# An antibody Fv against a Thermoprotei lipoate–protein ligase

The surface we are looking at belongs to a lipoate–protein ligase from Thermoprotei, possibly to just one domain of it. The antibody covered a mostly helical patch, where acidic and basic side chains mingled with isoleucines, and reached onto a neighboring strand.

Target sequence: MNNSIKKSITHRVPGGKTLKIDAEFKDDVIVDIVISGDFFAYPEEGIEMLENDLKGKTINEAIRIIDDYRDKIELLGISLDNIKNLLIEIFRGES

Starting Fv: VH: EVQLQQSGAELVRPGASVKLSCTASGFSITDRAIHWVKQRPEQGLEWIGRILASLGVARYAPKFQDKATITADTSSNTAYLQLSSLTSEDTAVYYCTRPLRVLSTGFDYWGQGTTLTVSS VL: DIQMTQTTSSLSASLGDRVTISCRASQDLYDMLNWYQQKPDGTVKLLIYYADDLQSGVPSRFSGSGSGTDYSLTISNLEQEDIATYFCQQSFQEVRTFGGGTKVEIK

Here is the predicted structure of the unmutated complex.
């Protein structure tokens, strides 16, 4: 029996920017994740790189990886803290 | 050996601007962010912001958004902190620092600090 | 902002003592907590990162512990050179915040 759980959360930042996270979990491990919205990233591939790095990681490992991206990418309209907080919220099921 | 060498002490009048420098050796500022921290005896240490020199992009703590401008010159391997509209509240020691490469969490090297005195 | 509290601003200890400095956060830091030493001349060094990882070149008498909102720095055998002010700092949020510091003095 495969006990993976798919969850989704959408957050609208005041001023109109939207951040959506779609994630599949097996226990505390991220099996798959999509981070999307109407924000902008520098470099353009930055969010895809982050998504790939998060796959196969526990929630605690994911938190550390997101922090490492503070020196790798820049986001306009949202922050890496927004992504981190929503990922924690979606994992806990507190949406 | 990694070093962050900061410019010398400054004595300035209220209302002026000042530009402090931080020159890195032993690493390129395009490989690590440069962060700035303010220290006052009664208010402790405050994070001002940082620059990603490779992208030319800075971020600031909200209370410094209208006070500080952080820039970099990659050809001289130097980051700068400019402070505008100086008041006595800007009298402090200012440090530049860099984060750990792998974890990006702790600040592993600090400059010697630059003392700014704003005479009011 | 995440508030960082070091309730002890100053403590006195004898050489050879075990010294423990406490730090409390206003929310869970997920171990994103660092410790710094500031010597009287203003020199700042990283001691501990990620709550309990010892920075290269730091003596093993320094150790970090804690999780969640409560963290500690321990000096197992106080030496003269350890007379300094110690700061905790959270890096869970991009806007870093520091504790108010704990000054360690000779009794």
């Amino acid at each position: 029996m495969n006990n993976s759980i798919k969850k989704s959360i959408t957050h609208r930042v005041p001023g109109g920017k939207t951040l959506k996270i779609d994630a599949e979990f097996k226990d505390d491990v991220i099996v798959d994740i999509v981070i999307s919205g109407d924000f902008f990233a520098y470099p353009e591939e930055g969010i895809e790189m982050l998504e790939n790095d998060l796959k196969g990681k526990t929630i605690n490992e994911a938190i550390r990886i997101i922090d490492d991206y503070r020196d790798k990418i820049e986001l306009l309209g949202i922050s890496l803290d927004n992504i981190k907080n929503l990922l924690i919220e979606i994992f806990r099921g507190e949406s | 050996e990694v070093q962050l060498q900061q410019s010398g002490a400054e004595l300035v009048r209220p209302g002026a601007s000042v530009k402090l420098s931080c020159t890195a050796s032993g690493f390129s500022i395009t490989d690590r962010a440069i962060h700035w921290v303010k220290q006052r005896p009664e208010q402790g240490l405050e994070w001002i912001g940082r620059i990603l020199a490779s992208l030319g992009v800075a971020r600031y703590a909200p209370k410094f958004q209208d006070k500080a401008t952080i820039t970099a010159d990659t050809s001289s391997n130097t980051a700068y902190l400019q402070l505008s509209s100086l008041t006595s509240e800007d009298t402090a020691v200012y440090y530049c620092t860099r984060p750990l490469r792998v974890l990006s969490t702790g600040f592993d090297y600090w400059g010697q600090g630059t003392t700014l005195t704003v005479s009011s | 902002d995440i508030q960082m509290t070091q309730t002890t601003s100053s403590l006195s200890a004898s050489l050879g003592d075990r010294v423990t400095i406490s730090c409390r956060a206003s929310q869970d830091l997920y171990d994103m907590l660092n410790w710094y030493q500031q010597k009287p001349d203003g020199t700042v060094k990283l001691l501990i990162y990620y709550a309990d990882d010892l920075q290269s070149g730091v003596p093993s008498r320094f150790s970090g512990s804690g999780s969640g909102t409560d963290y500690s720095l321990t000096i197992s055998n106080l030496e003269q050179e350890d007379i300094a002010t110690y700061f905790c700092q959270q890096s869970f949020q991009e806007v870093r915040t520091f504790g108010g510091g704990t000054k360690v003095e000779i009794k």

Every structure and binding effect here was computed, and none was measured. HC and LC mark the antibody's heavy and light chains, numbered sequentially along each chain rather than by an antibody scheme; residues without either label belong to the target.

At the start, the heavy chain faced Asp68, Asp71 and Glu74. The light chain covered Ile63 and Ile88, along with Arg64, Asp67, Arg70, Asp81, Lys84 and Arg92. Each mutant was compared with the template, meaning the best design up to that point.

## LC Tyr30Thr + LC Gln93Asp

This pair was predicted to be deleterious, and the mutant could not be placed reliably on the target. LC Tyr30 had rested against Ile63 and Ile88 while hydrogen bonding to Arg92, a span threonine is probably too short to cover. LC Gln93 had leaned on Asp81, which might repel an aspartate. Either mutation could have been responsible.

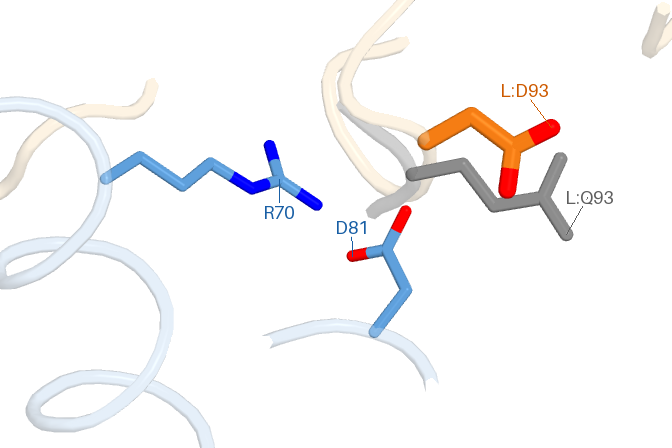
LC Gln93Asp is shown near Arg70 and Asp81, with the old side chain gray, the new one orange and target residues blue. Here and below, any dashes link polar atoms that lie close in one sampled model; a bond that most other predictions lack is treated as absent in the text.

## HC Leu52Tyr + HC Leu103Tyr

The calculation disfavored these two tyrosines and gave no dependable binding arrangement. HC Leu52 had lain against Asp71, while HC Leu103 had only grazed Asp68. The larger rings may have been hard to accommodate, but this mutant could not separate their effects.

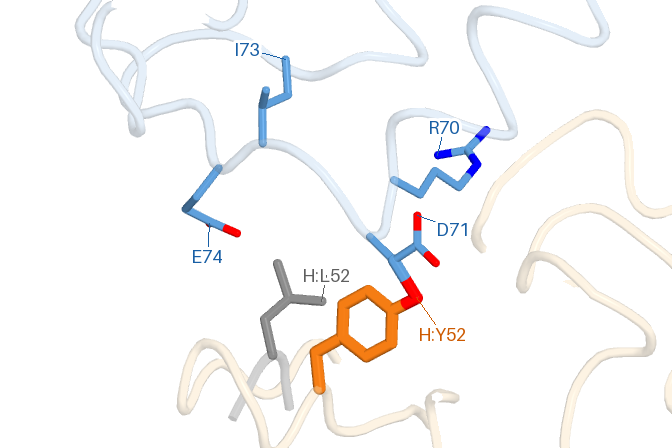
HC Leu52Tyr is shown with Arg70, Asp71, Ile73 and Glu74.

## LC Tyr50Phe

Removing this hydroxyl was expected to hurt. LC Tyr50 had both touched Arg64 and hydrogen bonded to it. Phenylalanine keeps the ring but cannot make that side-chain bond, a plausible explanation, although the modelled complex was too uncertain to confirm it.

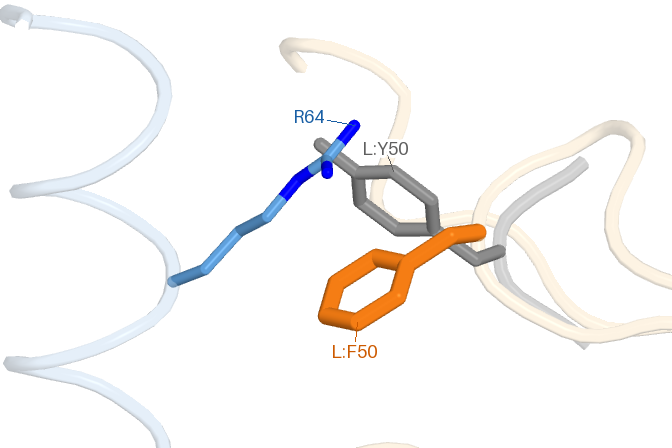
LC Tyr50Phe is shown beside Arg64.

## HC Val57Pro

Proline here was predicted to be deleterious, again without a trustworthy placement. HC Val57 had sat against Glu74. Proline restricts the backbone and lacks an amide hydrogen, so it may have disturbed this part of CDR-H2.

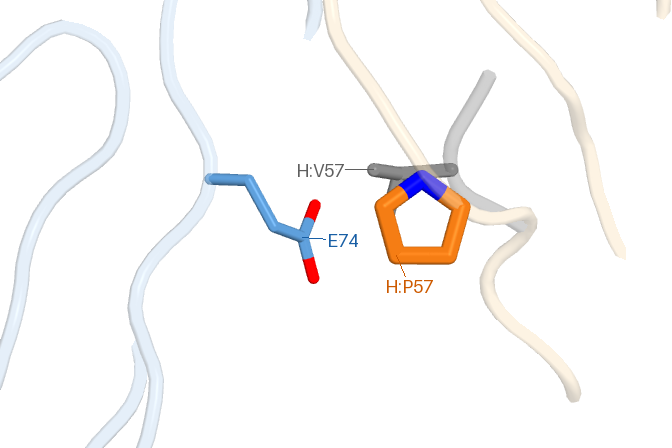
HC Val57Pro is shown near Glu74, with the mutant laid onto the earlier design's pose.

## LC Glu94Gln

This conservative mutation was disfavored by the calculation, and its position on the target was unresolved. LC Glu94 had bonded to Asp81 through its own backbone, which glutamine could also do. That contact therefore did not explain the result.

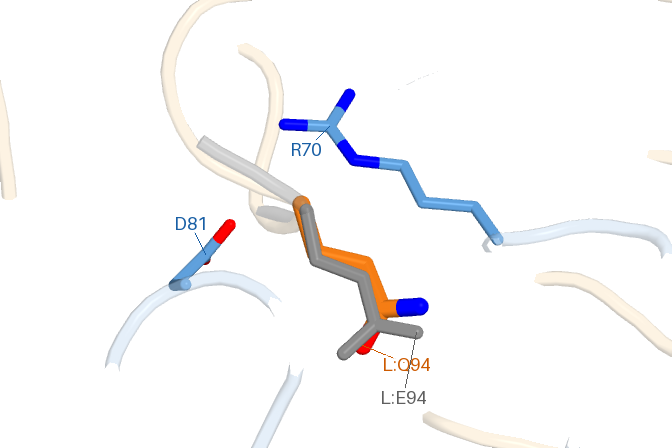
LC Glu94Gln is shown with Arg70 and Asp81.

## HC Leu52Tyr

On its own, this tyrosine was expected to hurt, and no reliable complex emerged. So it was unfavorable even without HC Leu103Tyr. Perhaps the space beside Asp71 suited leucine better than a long, rigid ring.

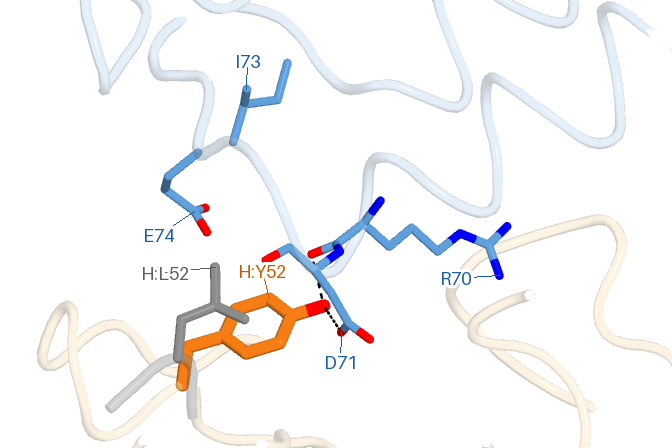
HC Leu52Tyr is shown among Arg70, Asp71, Ile73 and Glu74.

## LC Ser91Lys + LC Phe92Asn

These neighboring mutations were predicted to be deleterious, leaving the binding mode uncertain. Both original residues had offered backbone hydrogen bonds to Arg70. LC Phe92 had also bonded to Lys84 and nestled against Lys84 and Ile88. Asparagine would give up that nonpolar surface, and lysine would add positive charge near Arg70, but neither was tested alone. The starting Fv remained the template.

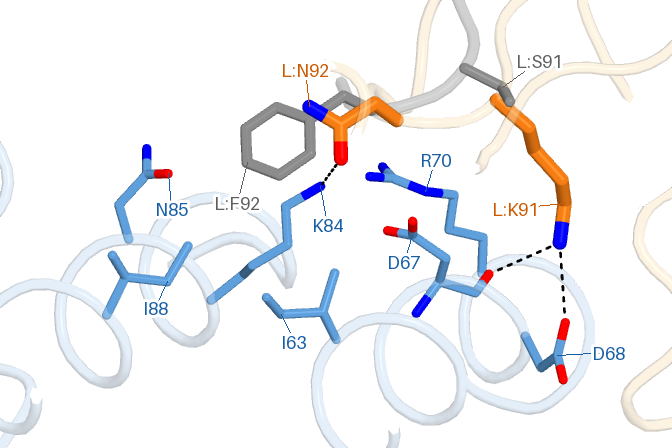
LC Ser91Lys + LC Phe92Asn is shown with Ile63, Asp67, Asp68, Arg70, Lys84, Asn85 and Ile88.

## HC Pro99Lys

This mutation was predicted to be strongly beneficial, and the mutant became the template. Proline had scarcely reached Asp71. Lysine formed salt bridges with Asp67 and Asp71 and hydrogen bonded to the Asp67 backbone. A long, positive side chain apparently suited this cluster of carboxylates.

The surroundings shifted too. LC Arg96 gained a salt bridge with Asp67, HC Arg50 bonded to the Arg70 backbone, and HC Leu103 settled against Ile65. In exchange, the hydrogen bonds from HC Ser104 to Asp71 and LC Ser91 to Arg70 disappeared, as did the packing of HC Arg59 against Glu74.

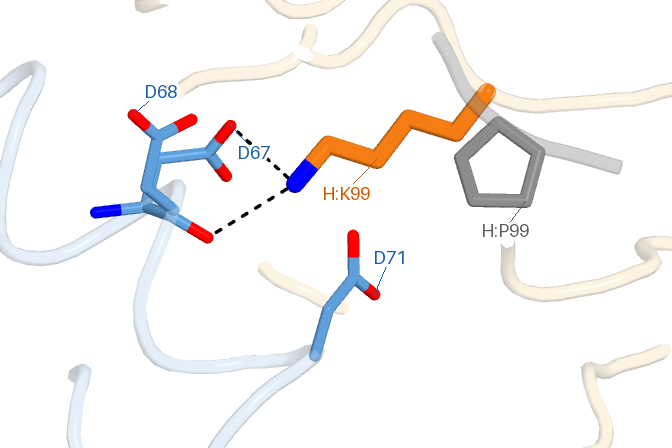
HC Pro99Lys is shown with Asp67, Asp68 and Asp71.

## HC Arg59Leu + LC Ser91Val

On the new template, this pair was expected to hurt badly. HC Arg59 had formed a salt bridge with Glu74, whereas leucine found no lasting contact. LC Val91, like the serine, only brushed Asp67. Although LC Glu94 came to rest against Arg70, HC Lys99 lost its bonds to Asp67, and HC Arg50 its bond to Arg70. Removing the arginine was the more obvious suspect, but the valine may have contributed.

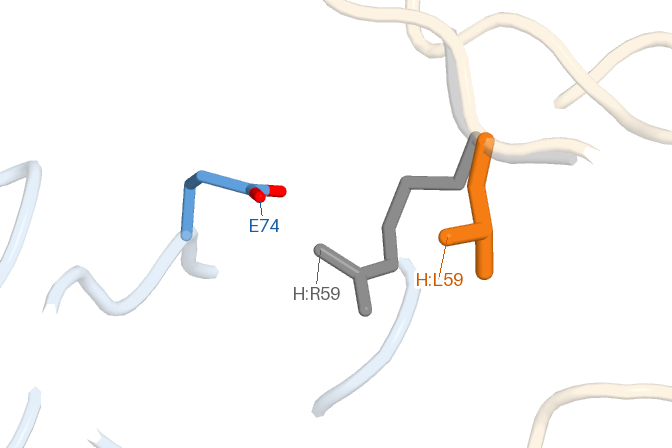
HC Arg59Leu is shown beside Glu74.

## LC Gln93Glu

The calculation disfavored this added negative charge. Glutamine and glutamate both made only glancing contact with Arg70, Asp81 and Lys84, so the contacts offered no clear explanation. Repulsion from Asp81 was possible, and would also fit the earlier mutant containing LC Asp93.

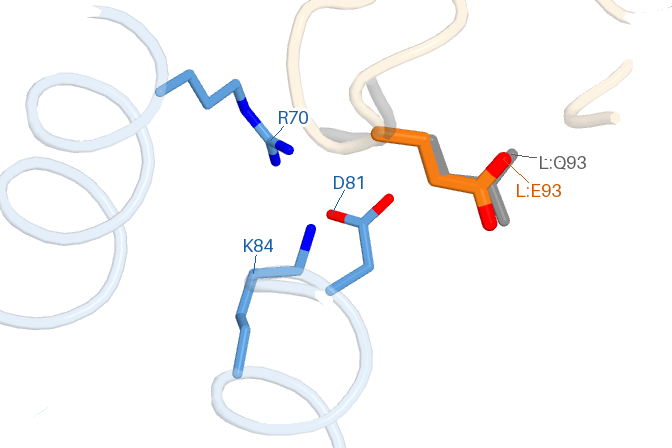
LC Gln93Glu is shown with Arg70, Asp81 and Lys84.

## LC Arg96Leu

Leucine here was predicted to be strongly deleterious. LC Arg96 had sat close to the like-charged Arg70, but had also paired with Asp67. Leucine engaged neither, and HC Lys99 lost its bond to the Asp67 backbone and its salt bridge with Asp71. New packing of HC Ala33 against Asp71 and LC Met32 against Arg64 did not compensate. The arginine's attraction to Asp67 seemed to outweigh any repulsion.

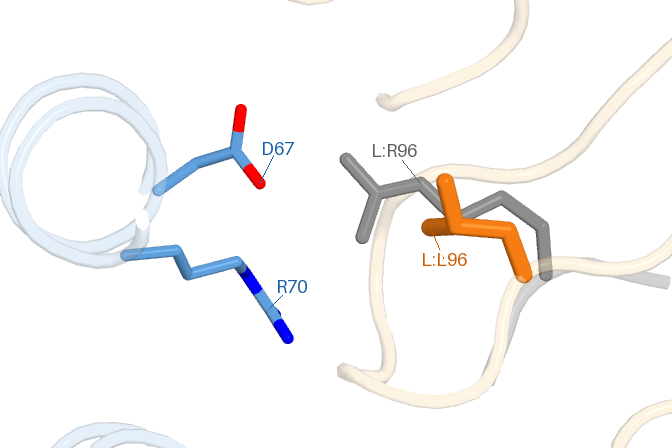
LC Arg96Leu is shown with Asp67 and Arg70.

## HC Leu103Arg + LC Arg96Gln

This combination was heavily disfavored by the calculation. HC Leu103 had touched Ile65 and bonded to Asp68 through its backbone; the arginine instead sat near the positive Arg64. LC Gln96 had no stable partner. HC Ser104 gained contact with Asp68, but HC Lys99 let go of Asp67 and Asp71. The blame could not be divided, though both neutral replacements of LC Arg96 had now coincided with lost HC Lys99 bonds.

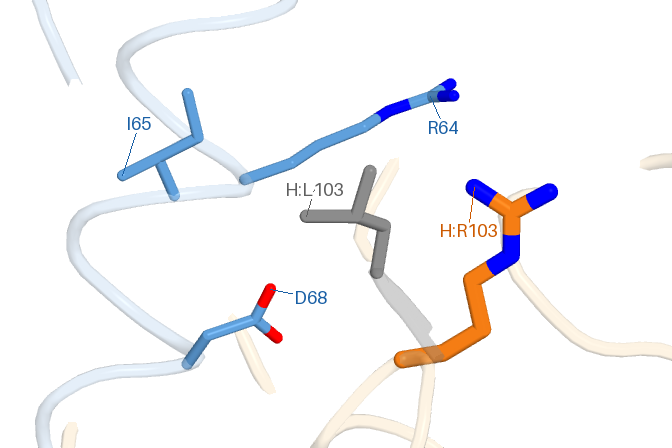
HC Leu103Arg is shown with Arg64, Ile65 and Asp68.

## HC Ala33Gly + HC Val57Lys

Together these mutations were expected to help, and both joined HC Lys99 in the template. Where alanine had hardly touched Asp71, HC Gly33 made a backbone hydrogen bond to it. HC Lys57 kept valine's contact with Glu74 and extended to Tyr42.

HC His35 also bonded to Asp71, while HC Lys99 gave up its salt bridge there. HC Arg59 closed against Glu74, and LC Met32 against Arg64. This mutant alone could not tell us which mutation mattered more.

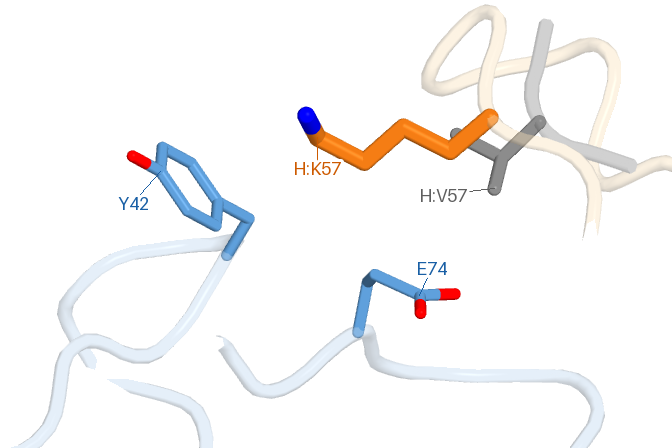
HC Val57Lys is shown with Tyr42 and Glu74.

## HC Lys57Val

Restoring valine while keeping HC Gly33 was predicted to be strongly deleterious. Valine still touched Glu74 but missed Tyr42, and HC His35 lost its bond to Asp71. New bonds from HC Arg59 to the Leu75 backbone and LC Asp28 to Arg92 were not enough.

This isolated the value of lysine in this template. Its reach may have mattered, since valine and proline are both short. Its charge might also have suited the acidic neighborhood, although it formed no salt bridge.

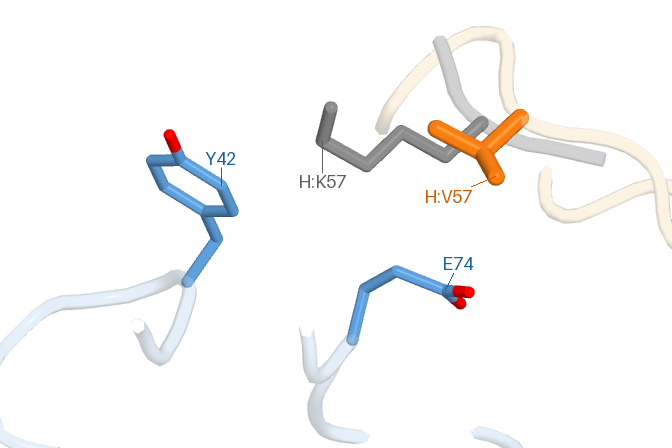
HC Lys57Val is shown beside Tyr42 and Glu74.

## HC Gly33Gln

Glutamine here was expected to hurt. It hydrogen bonded to Asp71 and the Arg70 backbone, but HC His35 and HC Arg50 lost their respective bonds to those same partners. HC Lys99 regained Asp71 while releasing the Asp67 backbone, and HC Arg59 and LC Gln93 gained contacts with Leu75 and Asp81. The larger side chain probably displaced its neighbors, so its new bonds brought no net benefit.

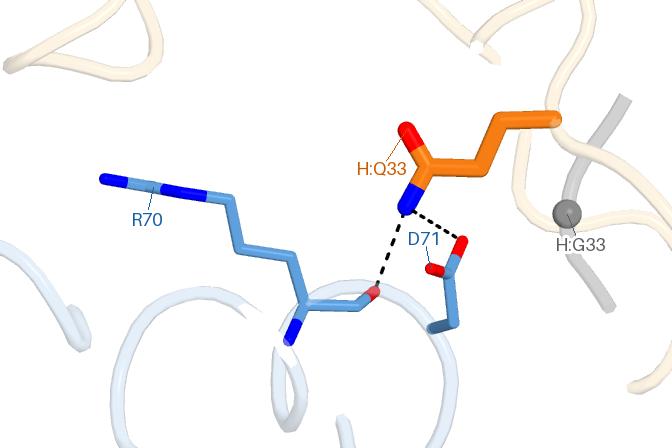
HC Gly33Gln is shown with Arg70 and Asp71.

## The resulting Fv

The best design carried HC Ala33Gly + HC Val57Lys + HC Pro99Lys, with the light chain unchanged. The calculation favored it over the start by a wide margin and modelled its interface with confidence.

Final Fv: VH: EVQLQQSGAELVRPGASVKLSCTASGFSITDRGIHWVKQRPEQGLEWIGRILASLGKARYAPKFQDKATITADTSSNTAYLQLSSLTSEDTAVYYCTRKLRVLSTGFDYWGQGTTLTVSS VL: DIQMTQTTSSLSASLGDRVTISCRASQDLYDMLNWYQQKPDGTVKLLIYYADDLQSGVPSRFSGSGSGTDYSLTISNLEQEDIATYFCQQSFQEVRTFGGGTKVEIK

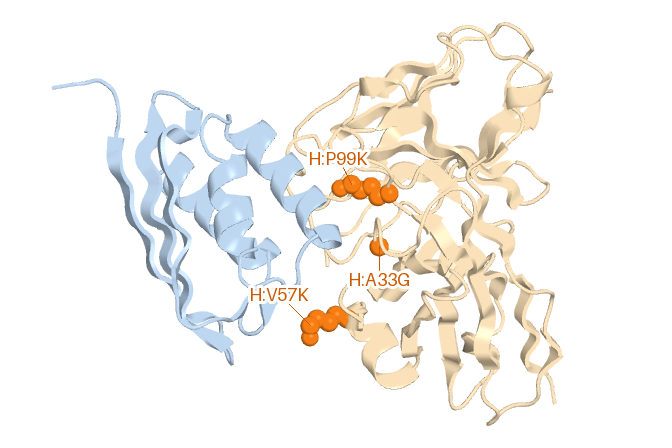
The whole final complex is shown with the target pale blue, the binder pale orange and the side chains that differ from the start as orange spheres.

## What this target wants from a binder

Above all, the predictions favored long, positive side chains facing the acidic helix. In the final model, HC Lys99 paired with Asp67 and Asp68, LC Arg96 with Asp67, and HC Arg32 with Asp68. Around Asp71 they favored glycine at HC position 33, whose backbone shared that partner with HC His35, and leucine at HC position 52. At the strand, HC Arg50 and HC Arg59 paired with Glu74, while HC Lys57 reached Tyr42.

The other side of the patch appeared to suit aromatic and nonpolar groups. LC Tyr30 and LC Phe92 covered Ile63 and Ile88, with LC Met32 and LC Tyr50 against Arg64, although of these only LC Tyr50 was tested alone.

The predictions argued against neutralizing LC Arg96 or LC Glu94, shortening HC Lys57, adding bulk at HC positions 33 and 52, removing the LC Tyr50 hydroxyl, or placing an acid at LC position 93. They favored new bonds that added to the network around Asp67 and Asp71 over those that merely took a neighbor's partner.